A leucine in a loop near the N-terminus marks this site on the target, a YbjN domain-containing protein from Cyanophyceae. The starting nanobody meets it with both framework and CDR3 side chains, and also reaches two neighbouring helices. All structures and outcomes here are computed from models of the interface, and none is measured.

Target sequence: MTLDPIAPTLAPDSEASLELGLNPIEIIEAVISGLDQSGNPLVNHSDDSSIWKFTYGSATVFVQLTGIGADSTITTWSPVLNLPVANPPGLYEKLLELNWLTTLEARFAIFEHQVMILTSRTLAEIGPGEIARGITIVANLADDYDDALQAEFPAA

Starting nanobody: QVQLVESGGGLVQAGGSLRLSCAASGFTAKILALNWFRRAPGKEREFVAAILWGIGRTFYTDSVQGRFTISRDHAKNTVSLQMNSLRPEDTAVYYCAALTLGGYDLEVYWGQGTRVTVSA

Modelled complex:
């Protein structure tokens, strides 16, 4: 009897937690380097926060990590539409509908005269998968919806 | 189907060198990083080295810093671990691991491992 070569076995993520040997900043950087299309993602570190900026399709995406340790907050956001628009009530209704139907754990919101798509989570009890998913969802939704919302809701 | 195939393990005297290789194939998801882990007899699996696939940034555990070098070959979809100045405590099964992003999901795939034995 000959023994066949053992093909590499997929280790499905359903059996174990993701243990990668990388800290949250390194996971953020791995994800950003994989998504970025600018070739030059930017980072600024300060005493109690780090902020990254990258390009994904038509979207500019920001990731901010604030705080220290398990109580740190990761926030990912991307501006998708400048205000004011010609039909504000129609826009607001559309954004609320999209928040129910399409955004998963992210959400559209308004801040400083812009519509944003964002997610925010504390690092307590989330792992690398949730970090990656939050960044990826915001990037994809921003790219998917920025042109469509701008076309449907032209500037005032 | 996704495959990670390690090679290059074997028996080597202390002070010697060995080069491990890991070939990645069948990935439709984006590879974010390739990593080496090891499991010594009677111990838990531990991180050894990683390389971020896109930008080439590398990370090492303290005990191998300066002795081991991780590198990538984009054309062949391979990662290598050059292990110099080997010590008996480097004896372990070495595993290649791929960190991938498919759609929204981060996943880890493991190879079968290759055994490295460092004799005194």
């Amino acid at each position: 009897m000959t023994l066949d070569p053992i093909a590499p076995t997929l280790a499905p993520d359903s059996e174990a937690s993701l243990e990668l040997g990388l800290n949250p900043i390194e996971i953020i950087e791995a994800v950003i380097s994989g998504l970025d299309q600018s070739g030059n993602p930017l980072v600024n570190h300060s005493d109690d926060s780090s902020i990254w900026k990258f390009t994904y399709g038509s979207a500019t995406v920001f990731v901010q990590l604030t705080g220290i340790g398990a109580d740190s907050t990761i926030t990912t956001w991307s501006p998708v539409l400048n205000l004011p628009v010609a039909n504000p009530p129609g826009l607001y209704e559309k954004l609320l509908e999209l928040n129910w139907l399409t955004t998963l754990e992210a959400r559209f919101a308004i801040f400083e005269h812009q519509v944003m798509i964002l997610t925010s989570r504390t690092l307590a009890e989330i792992g690398p998968g949730e970090i990656a998913r939050g960044i990826t969802i915001v990037a994809n939704l921003a790219d998917d919806y920025d042109d469509a919302l701008q076309a449907e809701f032209p500037a005032a | 189907q996704v495959q990670l195939v390690e090679s290059g393990g074997g028996l080597v005297q202390a002070g010697g060198s060995l080069r491990l290789s890991c070939a990645a194939s069948g990935f439709t998801a984006k590879i974010l990083a390739l990593n080496w882990f090891r499991r010594a007899p009677g111990k838990e699996r531990e991180f050894v080295a990683a390389i971020l696939w896109g930008i080439g940034r590398t990370f090492y555990t303290d005990s191998v810093q300066g002795r081991f070098t991780i590198s990538r070959d984009h054309a062949k979809n391979t990662v290598s671990l050059q292990m110099n100045s080997l010590r008996p405590e480097d004896t372990a099964v070495y595993y290649c691991a791929a960190l991938t992003l498919g759609g929204y999901d981060l996943e880890v795939y493991w190879g079968q491992g290759t055994r490295v034995t460092v004799s005194a």

Numbering is sequential along each chain and follows no antibody scheme. Each candidate is made from, and compared with, the best design so far, called the parent.

## Candidate 1: p.Tyr104Thr

Binder Tyr104, in CDR3, lies along target helix residues Arg133, Thr136, Ile137 and Asn140. Its replacement by threonine is predicted to be neutral and is not kept. Thr104 loses Asn140, retains the other contacts and hydrogen-bonds to Arg133, which may offset the missing ring.

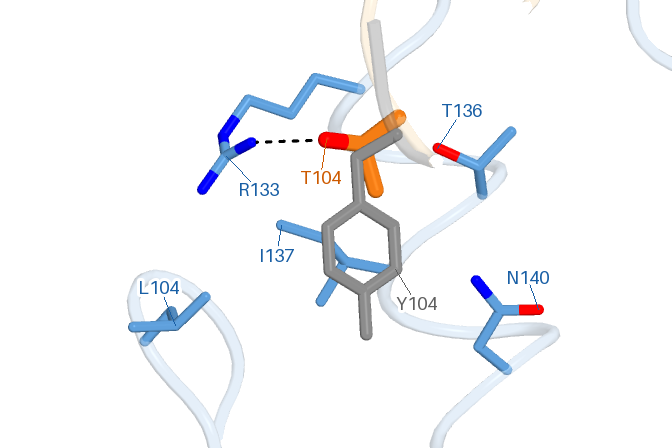
Close-up of p.Tyr104Thr, with the old side chain gray, the new one orange, and target residues including Arg133, Thr136 and Ile137 blue. Dashes in these pictures mark polar contacts in a single prediction; only those that persist from model to model count as bonds in the text.

## Candidate 2: p.Leu52Trp and p.Leu106Phe

Two binder leucines become aromatic: Leu52 (CDR2), which touches target Glu29 and Ala30, and Leu106 (CDR3), which sits among target Leu18, Pro128, Gly129 and Ala132. The candidate scores below the parent and is dropped. It cannot be placed reliably on the target; either ring may be too bulky.

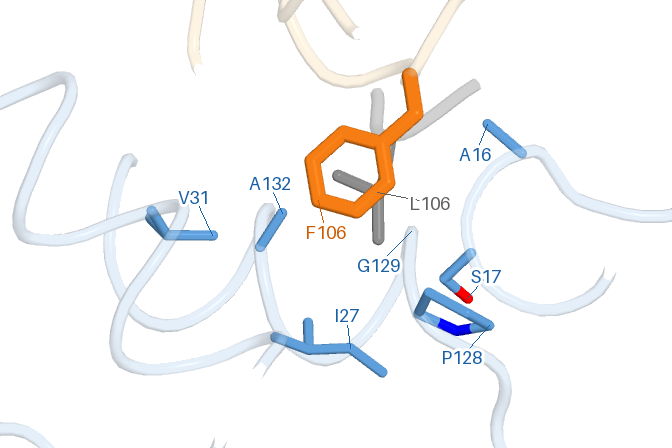
The p.Leu106Phe replacement near target Pro128, Gly129 and Ala132.

## Candidate 3: p.Lys30Arg

Binder Lys30, in CDR1, rests against target Gly34 and hydrogen-bonds to its backbone. With arginine here, the design scores level with the parent, which stays. Arg30 preserves these interactions and adds target Leu35, while binder Val108 reaches target Ala16. Either long, basic side chain appears able to supply the bond.

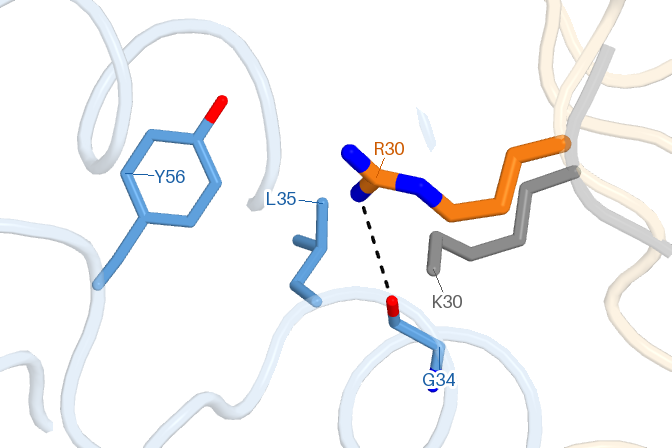
View of p.Lys30Arg with target Gly34, Leu35 and Tyr56.

## Candidate 4: p.Gly103Phe and p.Tyr104Gln

In CDR3, Gly103 only grazes target Thr136, whereas Tyr104 covers the helix face from Arg133 to Asn140. Replacing both is expected to hurt, and neither change is retained. No dependable complex is modelled. Since position 104 tolerates threonine, suspicion falls on Phe103, although this pair cannot establish that.

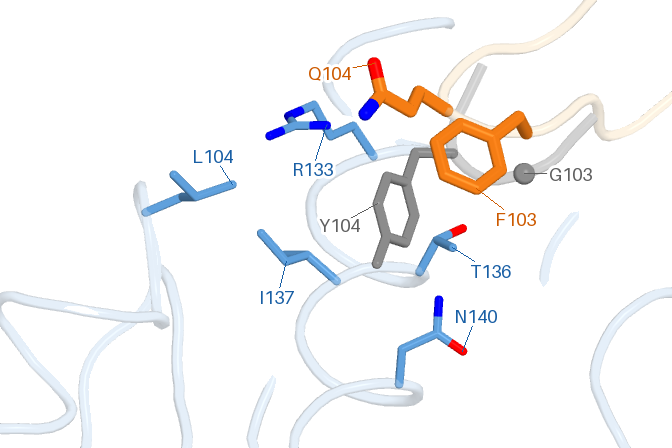
Both p.Gly103Phe and p.Tyr104Gln, with target Arg133, Thr136, Ile137 and Asn140.

## Candidate 5: p.Asp105Thr

Threonine removes the negative charge of CDR3 Asp105, which has marginal contact with target Arg133. The predicted effect is neutral, so aspartate remains. Thr105 makes no consistent target contact, suggesting that the charge contributes little in this parent.

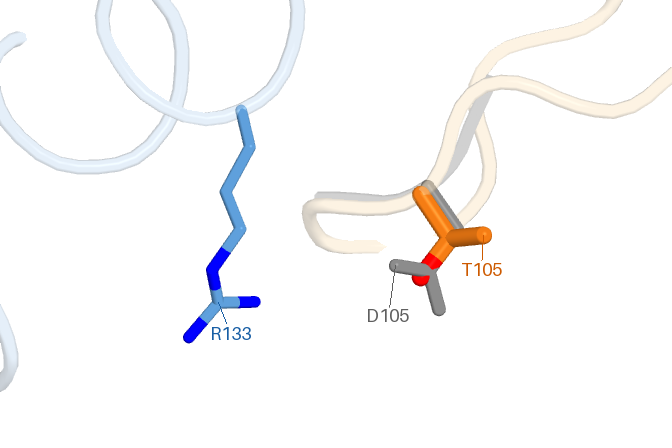
The p.Asp105Thr replacement and target Arg133.

## Candidate 6: p.Leu52Ser and p.Phe59Arg

Two hydrophobic CDR2 residues become polar: Leu52, against target Glu29 and Ala30, and Phe59, against target Glu26. The combination is predicted to be deleterious and is discarded. Its binding geometry is uncertain. Arginine could in principle pair with a glutamate, but nonpolar coverage of this helix may matter more.

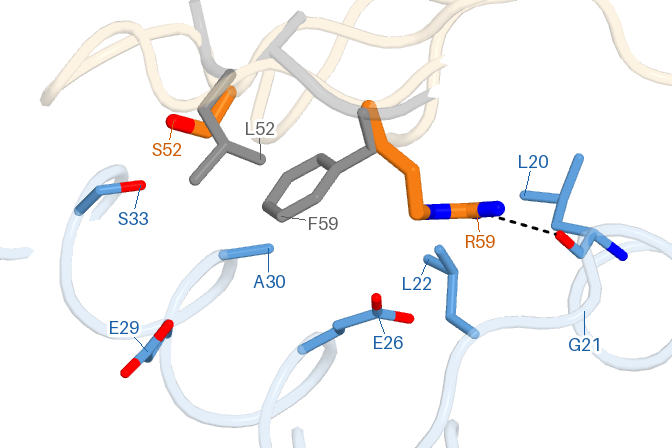
Both p.Leu52Ser and p.Phe59Arg, with target Glu26, Glu29 and Ala30.

## Candidate 7: p.Leu99Phe and p.Val108Leu

Both replacements enlarge CDR3 side chains that contact target Leu20, the loop leucine. This design scores below the parent and goes no further. The models settle on no clear arrangement, perhaps because the two larger residues together crowd the loop.

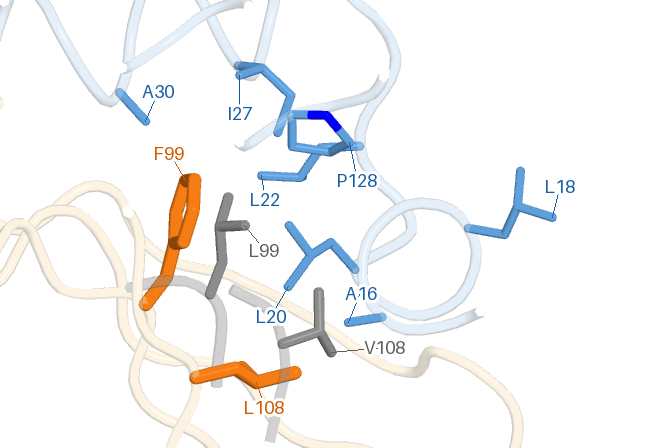
Both p.Leu99Phe and p.Val108Leu, with target Leu18, Leu20 and Leu22.

## Candidate 8: p.Gly103Tyr

Binder Gly103, at the edge of target Thr136, is now replaced alone. Tyrosine is expected to hurt, so glycine stays. Its contacts cannot be assigned with confidence. Glycine allows backbone angles that other residues disfavor, and CDR3 may need that freedom.

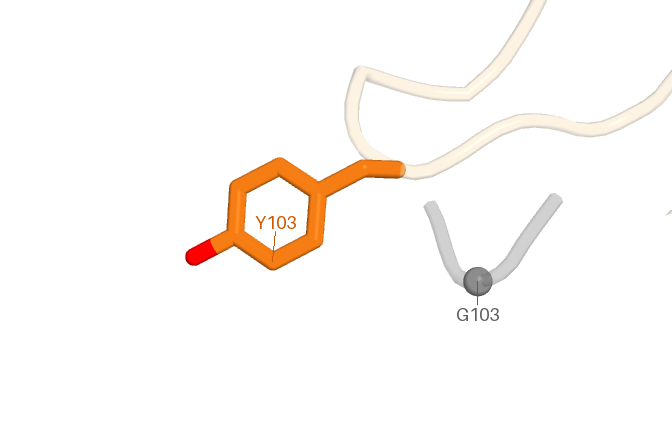
The p.Gly103Tyr variant laid onto the parent's pose, with no target residue close enough to draw.

## Candidate 9: p.Gly54Arg

Gly54, in CDR2, has no persistent contact with the target. Arginine here is predicted to be beneficial, and this candidate becomes the parent. Arg54 hydrogen-bonds to the backbone of target Ser33 and Asp36, at the end of a helix, where free carbonyl groups probably suit a long, positive hydrogen-bond donor. Elsewhere, binder Glu107 and Tyr109 meet target Pro12 and Ala11, and binder Val108 forms a main-chain hydrogen bond with target Asp13.

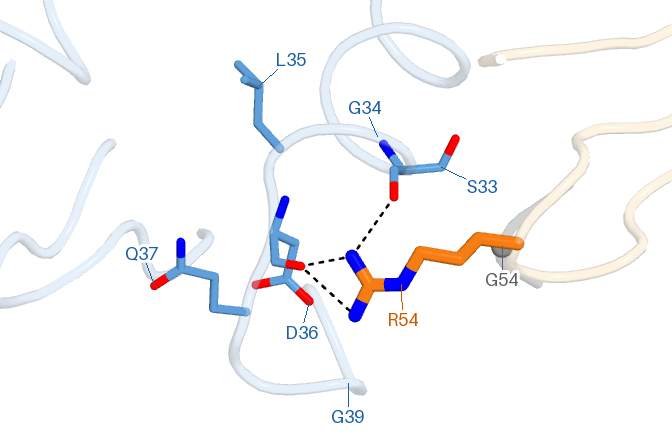
View of p.Gly54Arg with target Ser33, Gly34, Leu35 and Asp36.

## Candidate 10: p.Lys30Arg

Binder Lys30, bonded to the backbone of target Gly34, again becomes arginine, now alongside Arg54. The result scores above the parent and is carried forward. Arg30 touches and bonds to Gly34 just as lysine does, so the contacts do not explain the gain. The contrast with candidate 3 suggests that a replacement's value depends on its background.

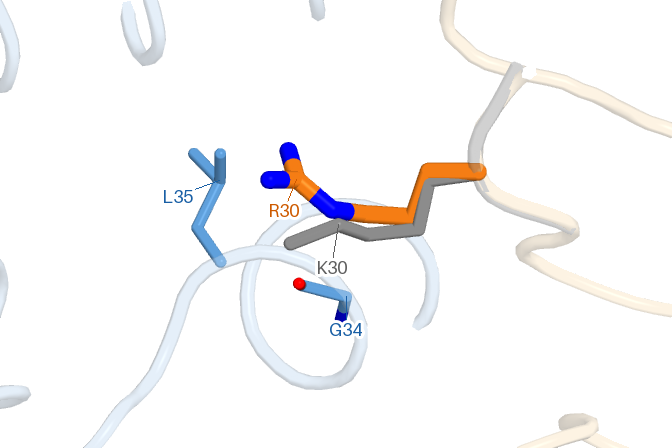
The p.Lys30Arg replacement beside target Gly34 and Leu35.

## Candidate 11: p.Gly103Phe

Phenylalanine alone replaces binder Gly103, which skims target Thr136. The candidate scores far below the parent and is rejected. Phe103 merely brushes target Thr136 and Asn140, gaining little for its bulk. Every candidate with a ring here has fared worse, consistent with a cost to the shape of CDR3.

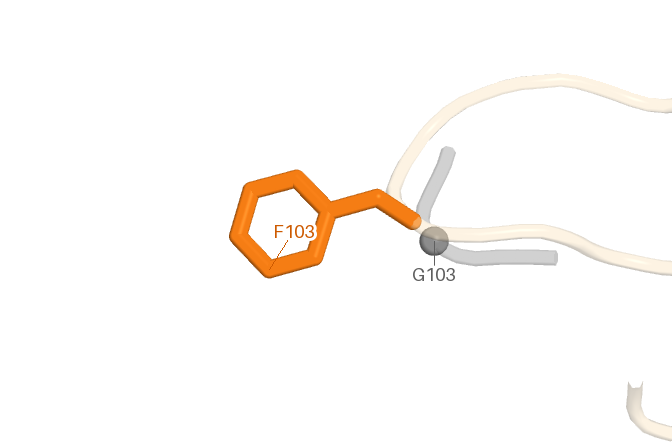
View of p.Gly103Phe, with no target residue near enough to show.

## Candidate 12: p.Leu99Tyr and p.Val108Ala

Of the two CDR3 residues against target Leu20, Leu99 grows and Val108 shrinks. Together the replacements are expected to help, and both enter the parent. Tyr99 spreads over target Leu18, Glu19 and Leu20 and hydrogen-bonds to the Glu19 backbone, while Ala108 only just reaches target Ser17 and Leu18. The nanobody shifts: its Asn35 gains a hydrogen bond to the Leu20 backbone, and its Phe37 leaves Leu20. Compared with candidate 7, the hydroxyl, the room left by alanine, or both could account for the difference.

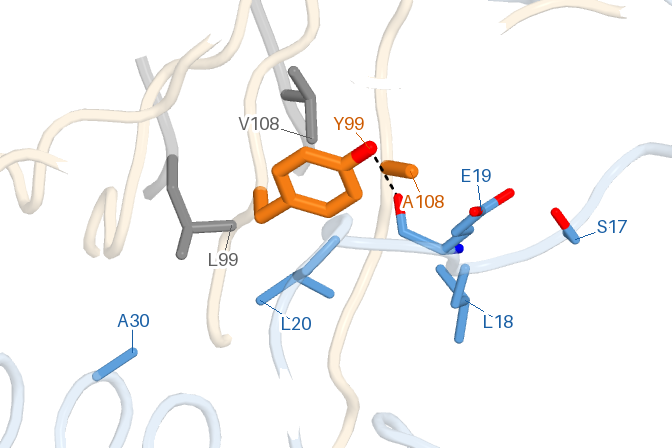
Both p.Leu99Tyr and p.Val108Ala, with target Ser17, Leu18, Glu19 and Leu20.

## Candidate 13: p.Leu32His and p.Glu107Asn

Leu32 (CDR1) leans on target Val31, and Glu107 (CDR3) has slight contact with target Leu18. The pair is predicted to be strongly deleterious and is not adopted. No trustworthy placement emerges. Polar histidine may suit the nonpolar valine poorly, but an effect of Asn107 cannot be excluded.

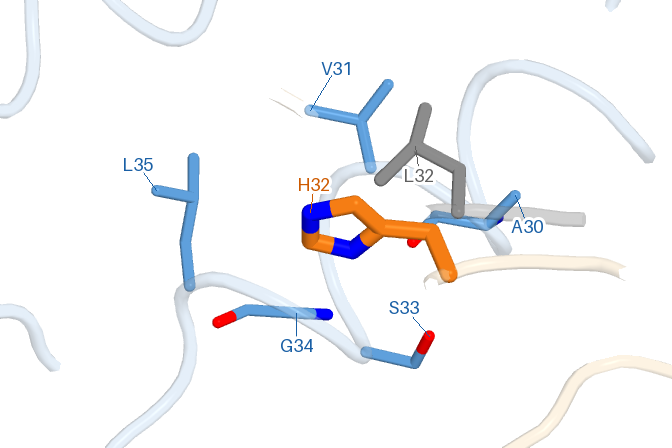
The p.Leu32His replacement near target Ala30, Val31 and Gly34.

## Candidate 14: p.Tyr99Arg

Binder Tyr99 spans target Leu18 to Leu20 and bonds to the Glu19 backbone. Arginine in its place is expected to hurt severely, so tyrosine is kept. The complex is too uncertain to show new contacts. Despite the nearby glutamate, a charged group probably fits badly beside the two leucines.

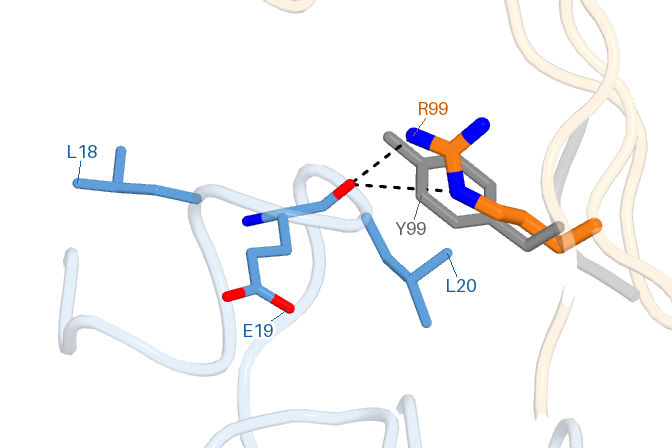
View of p.Tyr99Arg with target Leu18, Glu19 and Leu20.

## Candidate 15: p.Leu32Ile and p.Tyr104Gly

Binder Leu32 touches target Val31, and binder Tyr104 now contacts target Leu104 as well as Arg133, Thr136, Ile137 and Asn140. The double replacement scores about the same as the parent, which stands. Ile32 keeps Val31 and adds target Gly34, while Gly104 has only faint contact with target Ala132, Arg133 and Thr136. The ring seems dispensable despite its broad footprint, unless isoleucine compensates for its loss.

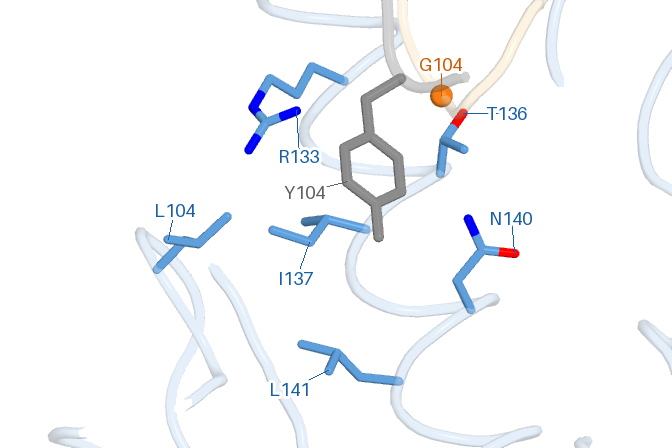
The p.Tyr104Gly replacement opposite target Arg133, Thr136, Ile137 and Asn140.

## Candidate 16: p.Phe59Pro

Phe59, in CDR2, lies against target Leu22 and Glu26. With proline, the design scores far below the parent and is set aside. Pro59 retains only Glu26, and the nanobody moves. Binder Phe37 regains target Leu20, binder Arg45 forms a salt bridge with target Glu19, and binder Arg54 takes over from Ile55 against target Ser33. These gains apparently cannot offset the lost ring or proline's constraint on the backbone.

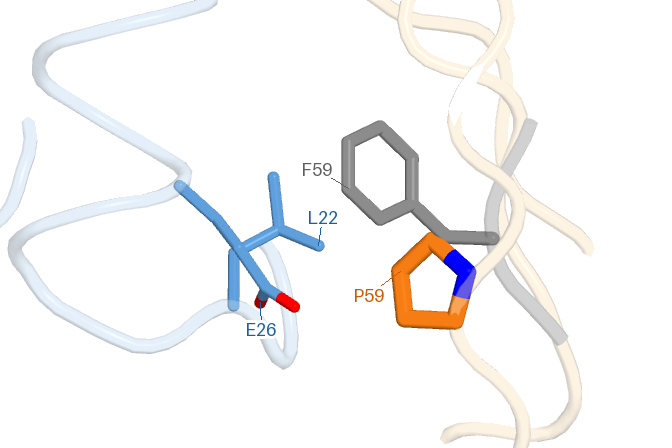
View of p.Phe59Pro with target Leu22 and Glu26.

## Candidate 17: p.Tyr104Phe

This replacement removes the hydroxyl from binder Tyr104, which faces target Leu104, Arg133, Thr136, Ile137 and Asn140. It is predicted to be neutral and is not taken up. Phe104 keeps the same partners, implying that the hydroxyl adds little.

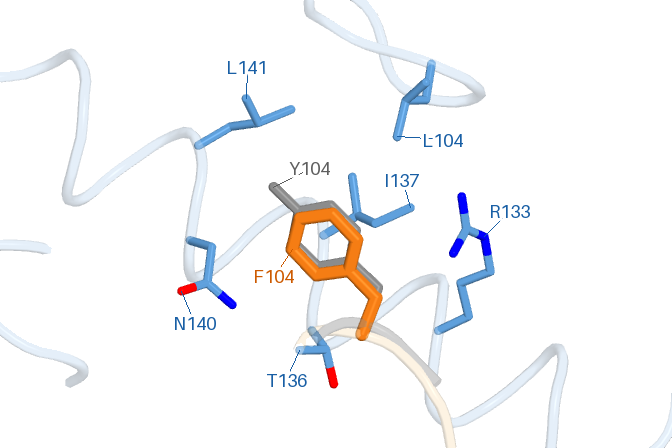
The p.Tyr104Phe replacement with target Leu104, Arg133, Thr136, Ile137 and Asn140.

## Final design and site preferences

The best design is candidate 12, which carries p.Lys30Arg, p.Gly54Arg, p.Leu99Tyr and p.Val108Ala. It scores far above the starting nanobody, and its interface is predicted with moderate confidence.

Final sequence: QVQLVESGGGLVQAGGSLRLSCAASGFTARILALNWFRRAPGKEREFVAAILWRIGRTFYTDSVQGRFTISRDHAKNTVSLQMNSLRPEDTAVYYCAAYTLGGYDLEAYWGQGTRVTVSA

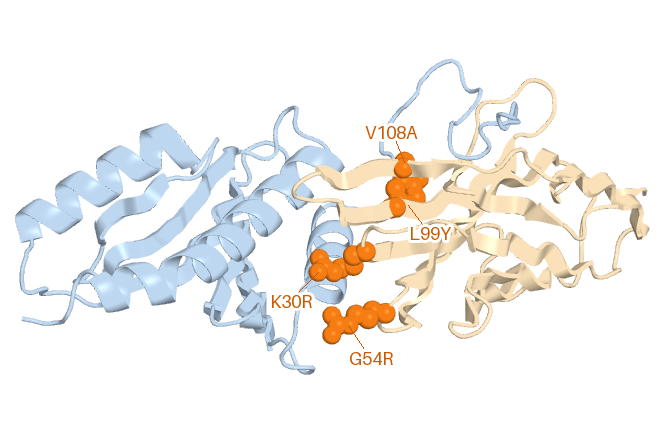
The final complex, with the target pale blue, the binder pale orange and the side chains that differ from the start as orange spheres.

The predictions favor a binder that hydrogen-bonds to exposed target backbone. Arginines at binder positions 30 and 54 do so where the helix ends, from target Ser33 to Asp36. Binder Asn35 and Tyr99 do so along the target's Leu20 loop, with tyrosine favored in combination with a small residue at 108.

Around these bonds, the models favor keeping hydrophobic side chains at binder positions 32, 52, 59 and 106, although only Phe59 is tested alone. Binder Arg57 and Asp105 form modelled salt bridges with target Glu29 and Arg133, whose value in the final design is untested. Binder position 104 appears permissive despite its broad contact, whereas its neighbour Gly103 is best left as glycine.

The predictions disfavor aromatic residues at binder position 103, arginine at 99 and proline at 59. They also disfavor, as pairs, enlarging 99 and 108, placing rings at 52 and 106, making 52 and 59 polar, and combining His32 with Asn107.